# Side chains at the interface of a minibinder and 2-ODD-C23.2

The target is homoarginine-6-hydroxylase 2-ODD-C23.2, an enzyme from Arabidopsis thaliana. The site is a patch of loops and helices where aromatic side chains lie among acidic and basic ones.

Target sequence: MVIYHRKVVFTYVRAKRFYHFLNIEMVTDFKSLLPVIDISPLLAKCDDFDMAEDAGVVEVVGKLDRACRDVGFFYVIGHGISDDLINKVKEMTHQFFELPYEEKLKIKITPTAGYRGYQRIGVNFTSGKQDMHEAIDCYREFKQGKHGDIGKVLEGPNQWPGNPQEYKDLMEKYIKLCTDLSRNILRGISLALGGSPYEFEGKMLRDPFWVMRIIGYPGVNQENVIGCGAHTDYGLLTLINQDDDKTALQVKNVDGDWIPAIPIPGSFICNIGDMLTILSNGVYQSTLHKVINNSPKYRVCVAFFYETNFEAEVEPLDIFKEKHPRKETSQVAKRVVYGQHLINKVLTTFANLVENS

Starting minibinder, 88 residues long: SEELIKQADKLLTDVRYLIYYAKMLMEQGDLEEARRLLQEATELINKAQEIVDRALKLNPDSEEAKRLLEHVKTNIDWLEQLLEEIKN

The two are predicted to dock like this:
């Protein structure tokens, strides 16, 4: 007689009673949990031309499809980036933000620095409300003249902290790993949409621009302090590396409820952005999210944004228009020129920063 | 150089894309279109091979160029397999 099924039932019942006994109502109601996706089967096959037929890849693709149709946020495990590197990124970021303001201001954001660098607490606004955070803004570096007059605004090197001394080398290694990881996740998402693995690596997408925001949220002694106001991300895919002992990120689900994104150590939080919504012909919707700080402790978040090519004219991909046709009355996003959108946002953000300094 | 490596990587992505759809067209019986895609993929992989060889000549110790060479060889093998299958 095999009792494995009865043992599983007992374990489930005991877990549910335990959560209820704690009177946590669950912060972790099972309906309120974000999906956890082990992508290691996808990564093992992502360079194989027959990856789409692998049973492990098919399973991951199904989980990606459900997550992107539902909440548009999920945890990524089995990503192959070492815990040591993930933690060093946060530790060195903590060390930089702990420096006196005059030291941090040595790399302050300016037009002559290509709008790259440090922003002090209180100069960022989302939807007219002050965001209680400080940040370092970094962008992919590119050769002078590559993106014409529009791109001139962002020319020049990133301003990396000199303290800690190894910060630049660490972050450049991290960025390359995040770029490769994002591309490989997007191969799974492309399959989930019914395309080849490579639909997000076409001519206007295969030399992606990237953005990184290195964000520090000061500790607060009051509830519901806005760390970052509600927004969607504008690129393809975001990878979030955050402190793992503080819950502040909230995500709006399809029912219109705000649910907490509880940190899972060793994972990335991953979400889809506005350009992916457009490219997918609206099948996957970018998700409103915000940061509400209730912790007296300082919190670090390093957000990596995987984007299109700078010059990309973003419109629904033909294969996804064919596989996922929309009614003519649907509100399809207009054709968007990514680089122009980015520059407009950069200039607007900086103008507000100067006005409120 | 890093520029040659980036060029070759982009060509390899195009080759993988063409192979994927050529295989799908062969399964559907559209052999004329599949043959066209395989011919284009062959032209691109040969170009990628030349670029990788130049990158290795400039920096024989480049691990990225060595990795790309392995991918080029793998895609050539896949192309040769598909080209043989389409003859039948």
């Amino acid at each position: 007689m095999v009792i494995y099924h009865r043992k599983v039932v007992f374990t489930y019942v005991r877990a549910k009673r335990f959560y209820h006994f704690l009177n946590i109502e669950m912060v972790t109601d099972f309906k309120s949990l974000l999906p956890v996706i082990d992508i290691s089967p996808l990564l093992a096959k992502c360079d194989d031309f027959d990856m789409a037929e692998d049973a492990g890849v098919v399973e991951v693709v199904g989980k990606l499809d459900r997550a992107c149709r539902d909440v548009g946020f999920f945890y990524v495990i089995g990503h192959g980036i070492s815990d040591d590197l993930i933690n060093k990124v946060k530790e060195m970021t903590h060390q930089f933000f702990e420096l006196p303001y005059e030291e941090k201001l040595k790399i302050k954001i300016t037009p002559t620095a290509g709008y790259r660098g440090y922003q002090r607490i209180g100069v960022n606004f989302t939807s007219g409300k002050q965001d209680m955070h400080e940040a370092i803004d970094c962008y992919r570096e590119f050769k002078q003249g590559k993106h014409g007059d529009i791109g001139k605004v962002l020319e020049g090197p990133n301003q990396w902290p000199g303290n800690p001394q190894e910060y630049k080398d660490l972050m450049e290694k991290y960025i390359k790993l995040c770029t490769d990881l994002s591309r490989n996740i997007l191969r799974g998402i492309s399959l989930a949409l019914g395309g080849s693995p490579y639909e997000f690596e076409g001519k206007m997408l295969r030399d992606p621009f990237w953005v990184m925001r290195i964000i520090g949220y000061p500790g607060v002694n009051q509830e519901n302090v806005i760390g970052c106001g509600a927004h969607t991300d504008y690129g393809l895919l975001t990878l979030i590396n955050q402190d793992d002992d503080k819950t502040a990120l909230q995500v709006k689900n399809v029912d219109g409820d705000w649910i907490p994104a509880i940190p899972i150590p060793g994972s990335f939080i991953c979400n889809i952005g506005d350009m992916l919504t457009i490219l997918s012909n609206g099948v996957y919707q970018s998700t409103l999210h915000k940061v509400i700080n209730n912790s007296p402790k300082y919190r670090v978040c390093v957000a990596f944004f995987y984007e299109t090519n700078f010059e990309a004219e973003v419109e629904p991909l033909d294969i996804f228009k064919e596989k996922h046709p929309r009614k003519e009355t649907s509100q399809v996003a207009k054709r968007v020129v990514y680089g122009q959108h980015l520059i407009n946002k950069v200039l607007t953000t900086f103008a507000n920063l100067v006005e409120n300094s | 150089s890093e520029e040659l490596i980036k060029q070759a990587d982009k060509l390899l992505t195009d080759v993988r894309y063409l192979i994927y759809y050529a295989k799908m067209l062969m399964e559907q019986g559209d052999l004329e279109e599949a043959r066209r895609l395989l011919q284009e993929a062959t032209e691109l992989i040969n170009k990628a091979q030349e670029i990788v060889d130049r990158a290795l000549k400039l920096n024989p110790d480049s691990e990225e160029a060595k990795r790309l060479l392995e991918h080029v060889k793998t895609n050539i093998d896949w192309l040769e397999q598909l080209l043989e299958e389409i003859k039948n």

All structures and effects on binding described here come from computational prediction, not laboratory measurement. Each variant is made from the current lead, the best design so far, and compared with it.

## Helices 1 and 3 beside the target's aromatic residues

What happens on changing tyrosine 17 to isoleucine in binder helix 1, where the ring rests against target Tyr198?

The substitution is predicted to be harmful, and the starting design stays. The variant has no reliable placement on the target, so its contacts cannot explain why.

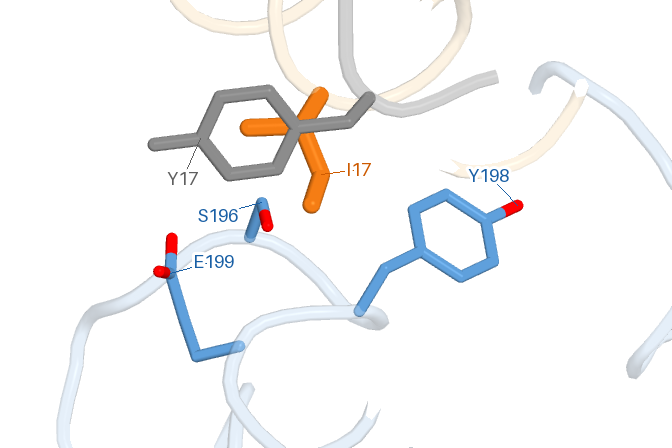
Tyrosine 17 to isoleucine, with the old side chain gray, the new one orange, and target Ser196, Tyr198 and Glu199 blue. Here and below, any dashes link polar atoms that lie close in one sampled model; the discussion ignores those that don't recur across predictions.

Binder Arg16 also touches target Tyr198, and sits near the like charge of target Arg187. What comes of changing arginine 16 to tryptophan?

The modelled interface deteriorates, and the change is dropped. No dependable arrangement emerges, perhaps because the rigid ring fits poorly where a flexible chain lay.

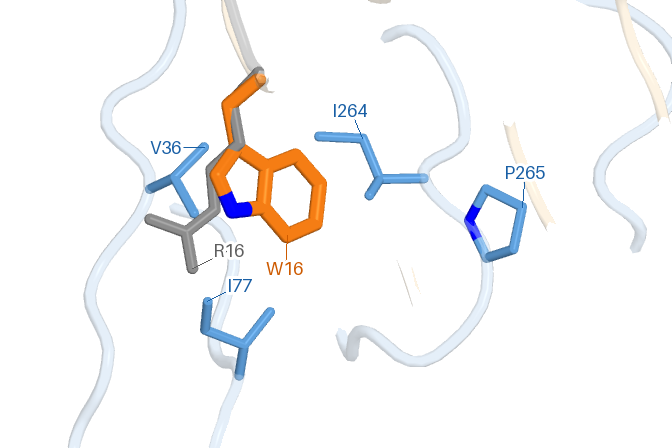
Arginine 16 to tryptophan, with the earlier binder overlaid on the variant and target Val36, Ile77, Ile264 and Pro265 drawn.

How about arginine 16 to lysine together with tryptophan 78 to tyrosine, replacing a helix 3 ring that lies against target Asp48 and Phe49?

The modelled interface improves greatly, making this variant the current lead. Lys16 keeps arginine's neighbours and adds a hydrogen bond to the backbone of target Asp47. Tyr78 touches only Phe49, and binder Lys10 stops packing against target Asp207. Smaller side chains may fit more comfortably, but neither substitution can be credited alone.

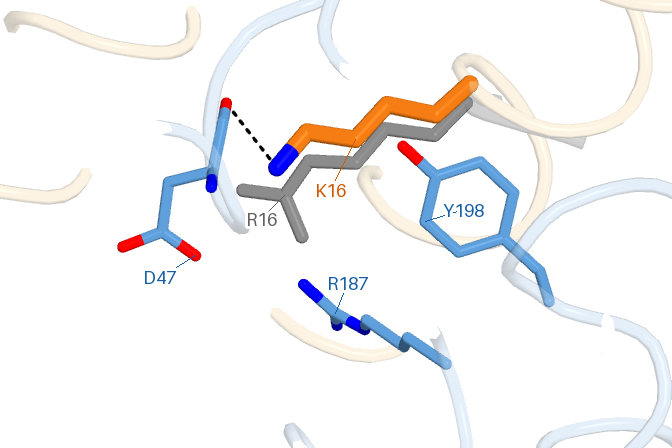
Arginine 16 to lysine, beside target Asp47, Arg187 and Tyr198.

With Lys16 bonded to target Asp47 yet still near target Arg187, what does lysine 16 to methionine do?

It is predicted to be harmless but no advance, so lysine stays. Methionine retains only the contact with target Tyr198. Binder Asp9 and Arg67 gain salt bridges to target Arg183 and Asp47 respectively, and binder His71 bonds to the Asp47 backbone. These gains and reduced repulsion may offset the lost hydrogen bond.

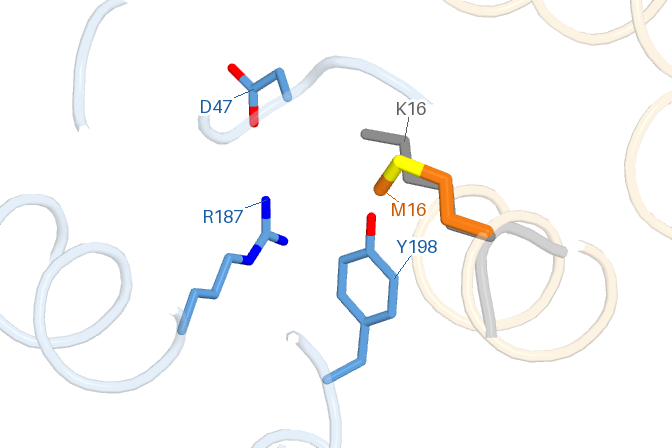
Lysine 16 to methionine, beside target Asp47, Arg187 and Tyr198.

And tyrosine 78 to histidine, which alters the ring lying against target Phe49?

The modelled interface deteriorates sharply, and tyrosine is kept. The binder's placement becomes uncertain. Histidine, smaller and more polar, is plausibly a poorer partner for phenylalanine.

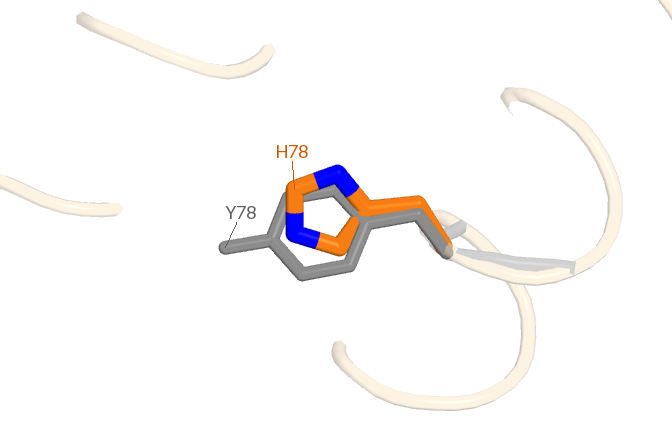
Tyrosine 78 to histidine, with the earlier binder overlaid on the variant.

## Polar contacts and the surroundings of target Phe49

On helix 1, binder Tyr21 leans on target Ser196 and hydrogen-bonds to its backbone and to target Glu199. What follows from tyrosine 21 to asparagine?

The modelled interface holds about level, and the current lead stands. Asn21 makes no lasting contact, but binder Tyr17 picks up the Ser196 packing and Glu199 bond, while binder Asp9 pairs with target Arg183. The neighbouring tyrosine seems to compensate.

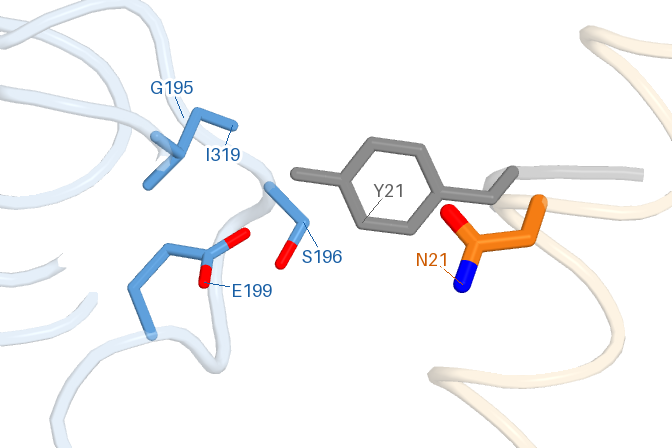
Tyrosine 21 to asparagine, with target Gly195, Ser196, Glu199 and Ile319.

Binder Asp14 forms a salt bridge from helix 1 to target Arg206, while binder Tyr78 meets target Phe49. What if aspartate 14 to glutamate accompanies tyrosine 78 to tryptophan?

The pair is predicted to be very harmful and is not kept. No trustworthy bound arrangement results. The longer acid might misalign the salt bridge, or the larger ring might crowd Phe49; their effects cannot be separated.

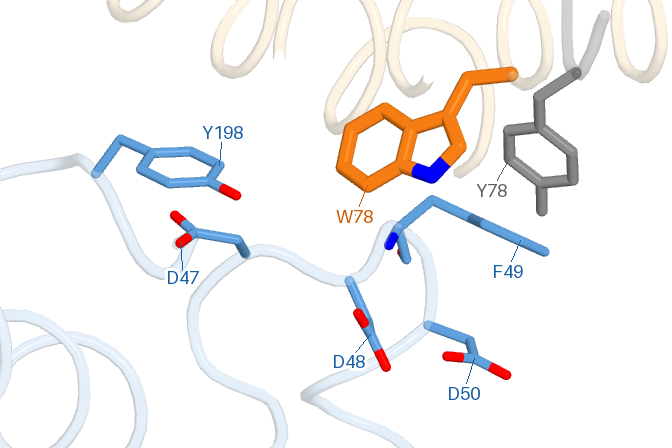
Tyrosine 78 to tryptophan, with target Asp47, Asp48, Phe49, Asp50 and Tyr198.

Binder Asn75, on helix 3, has no consistent partner on the target. How does asparagine 75 to valine fare?

This substitution is predicted to be helpful and joins the current lead. Val75 only grazes target Phe49, so contacts explain little. A nonpolar side chain may better suit that ring's surroundings.

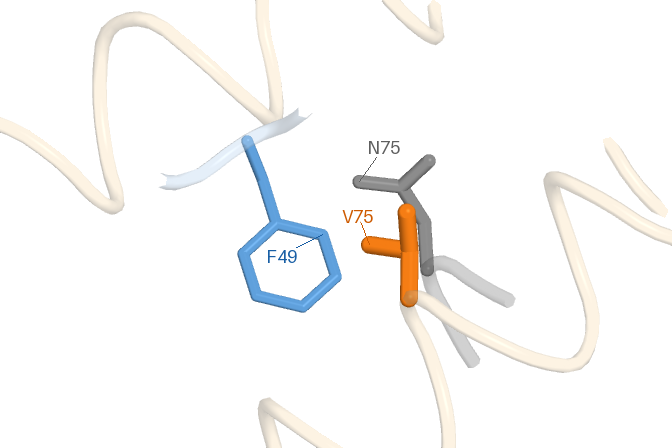
Asparagine 75 to valine, with target Phe49.

## Helix 1 along the target's Tyr198 to Asp207 stretch

Binder Thr13 sits against target Tyr198 and Glu201. What is the effect of threonine 13 to leucine?

The modelled interface is about as good as before, so threonine remains. Leucine keeps both contacts and reaches target Arg206, and binder Tyr17 gains contacts with target Tyr198, Glu199 and Gly202. However, binder Lys10 loses target Arg206, and binder Tyr20 loses target Ala52 and Gly195. Gains and losses appear to cancel.

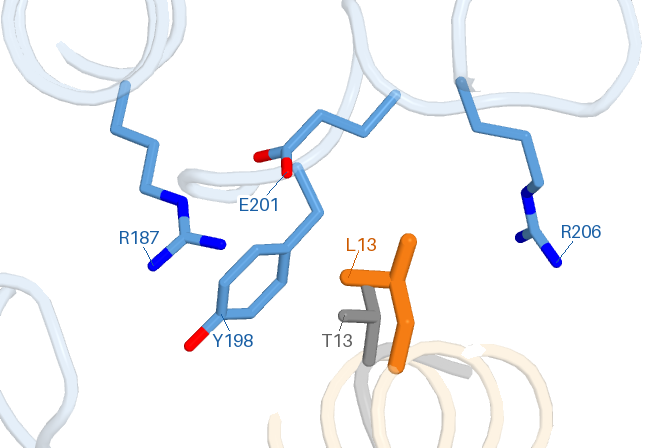
Threonine 13 to leucine, among target Arg187, Tyr198, Glu201 and Arg206.

What about threonine 13 to tryptophan, against those same neighbours?

Here the modelled interface deteriorates severely, and the variant is set aside. Trp13 hydrogen-bonds to the backbones of target Tyr198 and Glu201, and new polar contacts form near the binder's N-terminus. Yet binder Asp14, Lys16 and Tyr17 lose their respective links to target Arg206, Asp47 and Tyr198. The bulky ring probably displaces the helix.

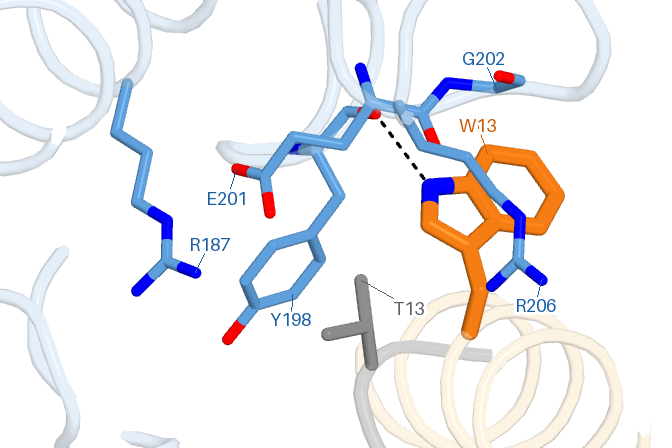
Threonine 13 to tryptophan, among target Arg187, Tyr198, Glu201, Gly202 and Arg206.

How does the design respond to tyrosine 17 to lysine, replacing a ring that rests on target Tyr198?

The change is predicted to be harmful, and tyrosine stays. Lys17 still touches Tyr198 and forms a salt bridge with target Glu199. Binder Tyr20 gains target Leu191, while binder Thr13 loses target Glu201. In this design, the charge pair may not repay the altered packing.

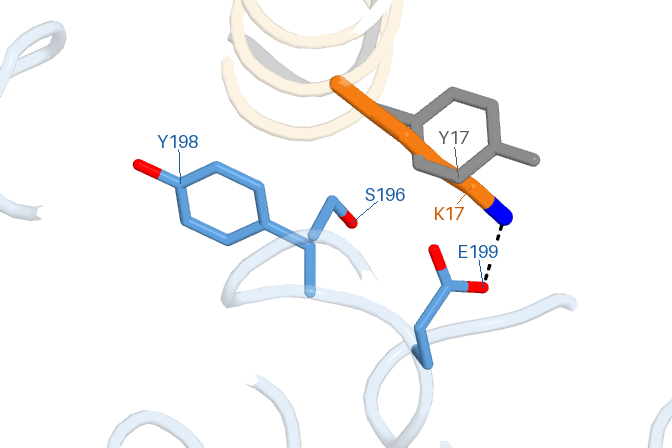
Tyrosine 17 to lysine, near target Ser196, Tyr198 and Glu199.

Where does threonine 13 to valine, beside target Tyr198 and Glu201, leave the design?

It is predicted to be harmless, without displacing the current lead. Valine keeps both contacts, suggesting that threonine's hydroxyl is dispensable. Binder Val75 settles against target Phe49, while binder Lys10 and Tyr20 lose the same contacts as with leucine.

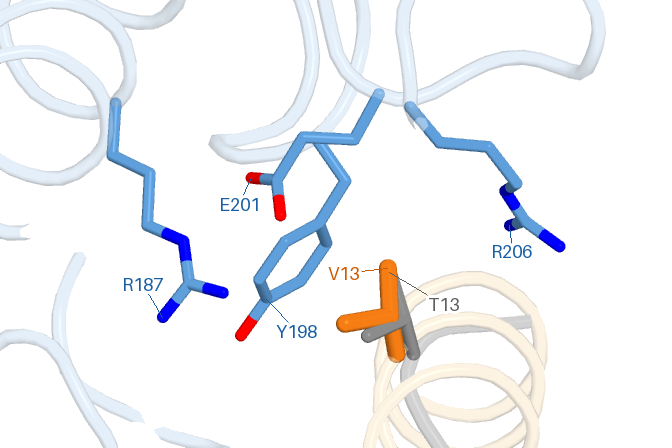
Threonine 13 to valine, among target Arg187, Tyr198, Glu201 and Arg206.

Binder Lys6, early in helix 1, makes no persistent target contact in the current lead. What does lysine 6 to tryptophan bring?

The modelled interface improves, and the substitution is carried forward. Trp6 lies against target Asp207, so its broad ring probably extends the contact surface.

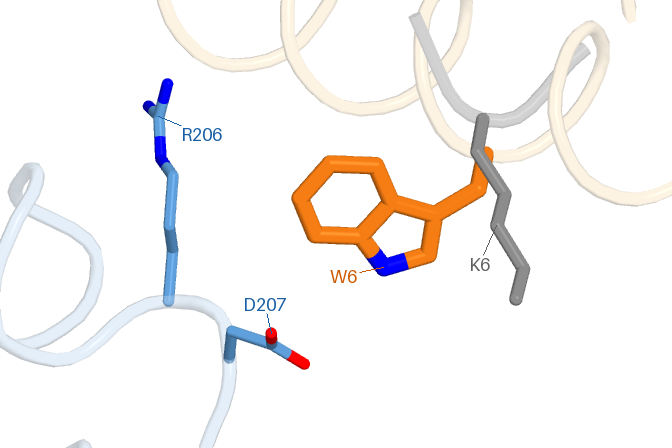
Lysine 6 to tryptophan, near target Arg206 and Asp207.

With binder Trp6 in place and Tyr17 still against target Tyr198, how does tyrosine 17 to lysine fare?

This time it is predicted to be harmless, though no better, and is not adopted. Lys17 again touches Tyr198 and pairs with target Glu199. Binder Tyr20 and Tyr21 gain packing on target Leu191 and Glu199 respectively. Binder His71 loses target Asp47, but binder Lys16 is no longer close to target Arg187, and binder Thr13 keeps target Glu201. These last two differences may explain the milder outcome.

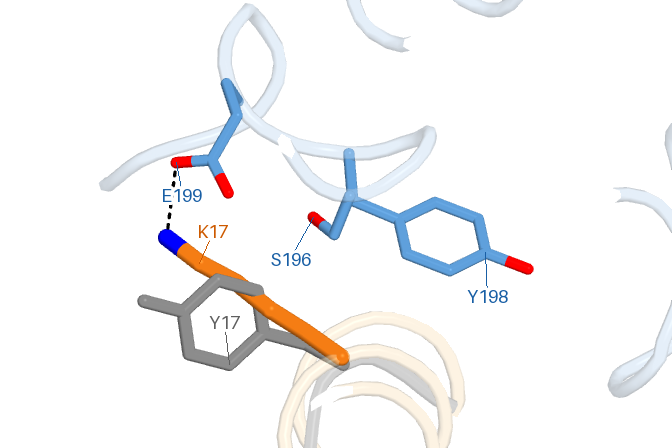
Tyrosine 17 to lysine, shown with target Ser196, Tyr198 and Glu199.

## The whole interface

The best design carries lysine 6 to tryptophan, arginine 16 to lysine, asparagine 75 to valine and tryptophan 78 to tyrosine. Its interface is modelled with confidence and ranks far above the starting one.

Its sequence: SEELIWQADKLLTDVKYLIYYAKMLMEQGDLEEARRLLQEATELINKAQEIVDRALKLNPDSEEAKRLLEHVKTVIDYLEQLLEEIKN

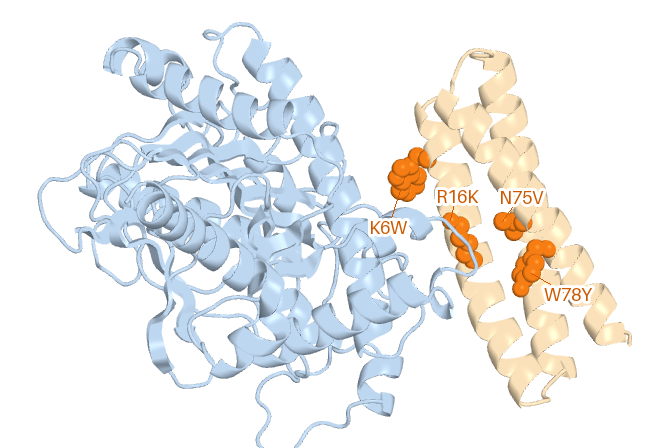
The final complex, with the target pale blue, the binder pale orange and side chains that differ from the start as orange spheres.

What does this target want from a binder?

The predictions favor a helix that lays Thr13, Lys16 and Tyr17 around target Tyr198, with binder Tyr20 over target Ser196 and Pro197. Salt bridges flank this patch, from binder Asp14 to target Arg206 and from binder Lys23 to target Glu53. They also favor tryptophan at binder position 6, against target Asp207, and valine at 75 with tyrosine at 78 near target Phe49.

Binder position 13 accepts threonine, valine or leucine, position 16 suits flexible lysine or methionine, and position 21 tolerates asparagine. Tyrosine is the safest choice at 17, where lysine's effect depends on the rest of the design. The predictions argue against tryptophan at 13 or 16, isoleucine at 17, histidine at 78, and glutamate at 14 combined with tryptophan at 78.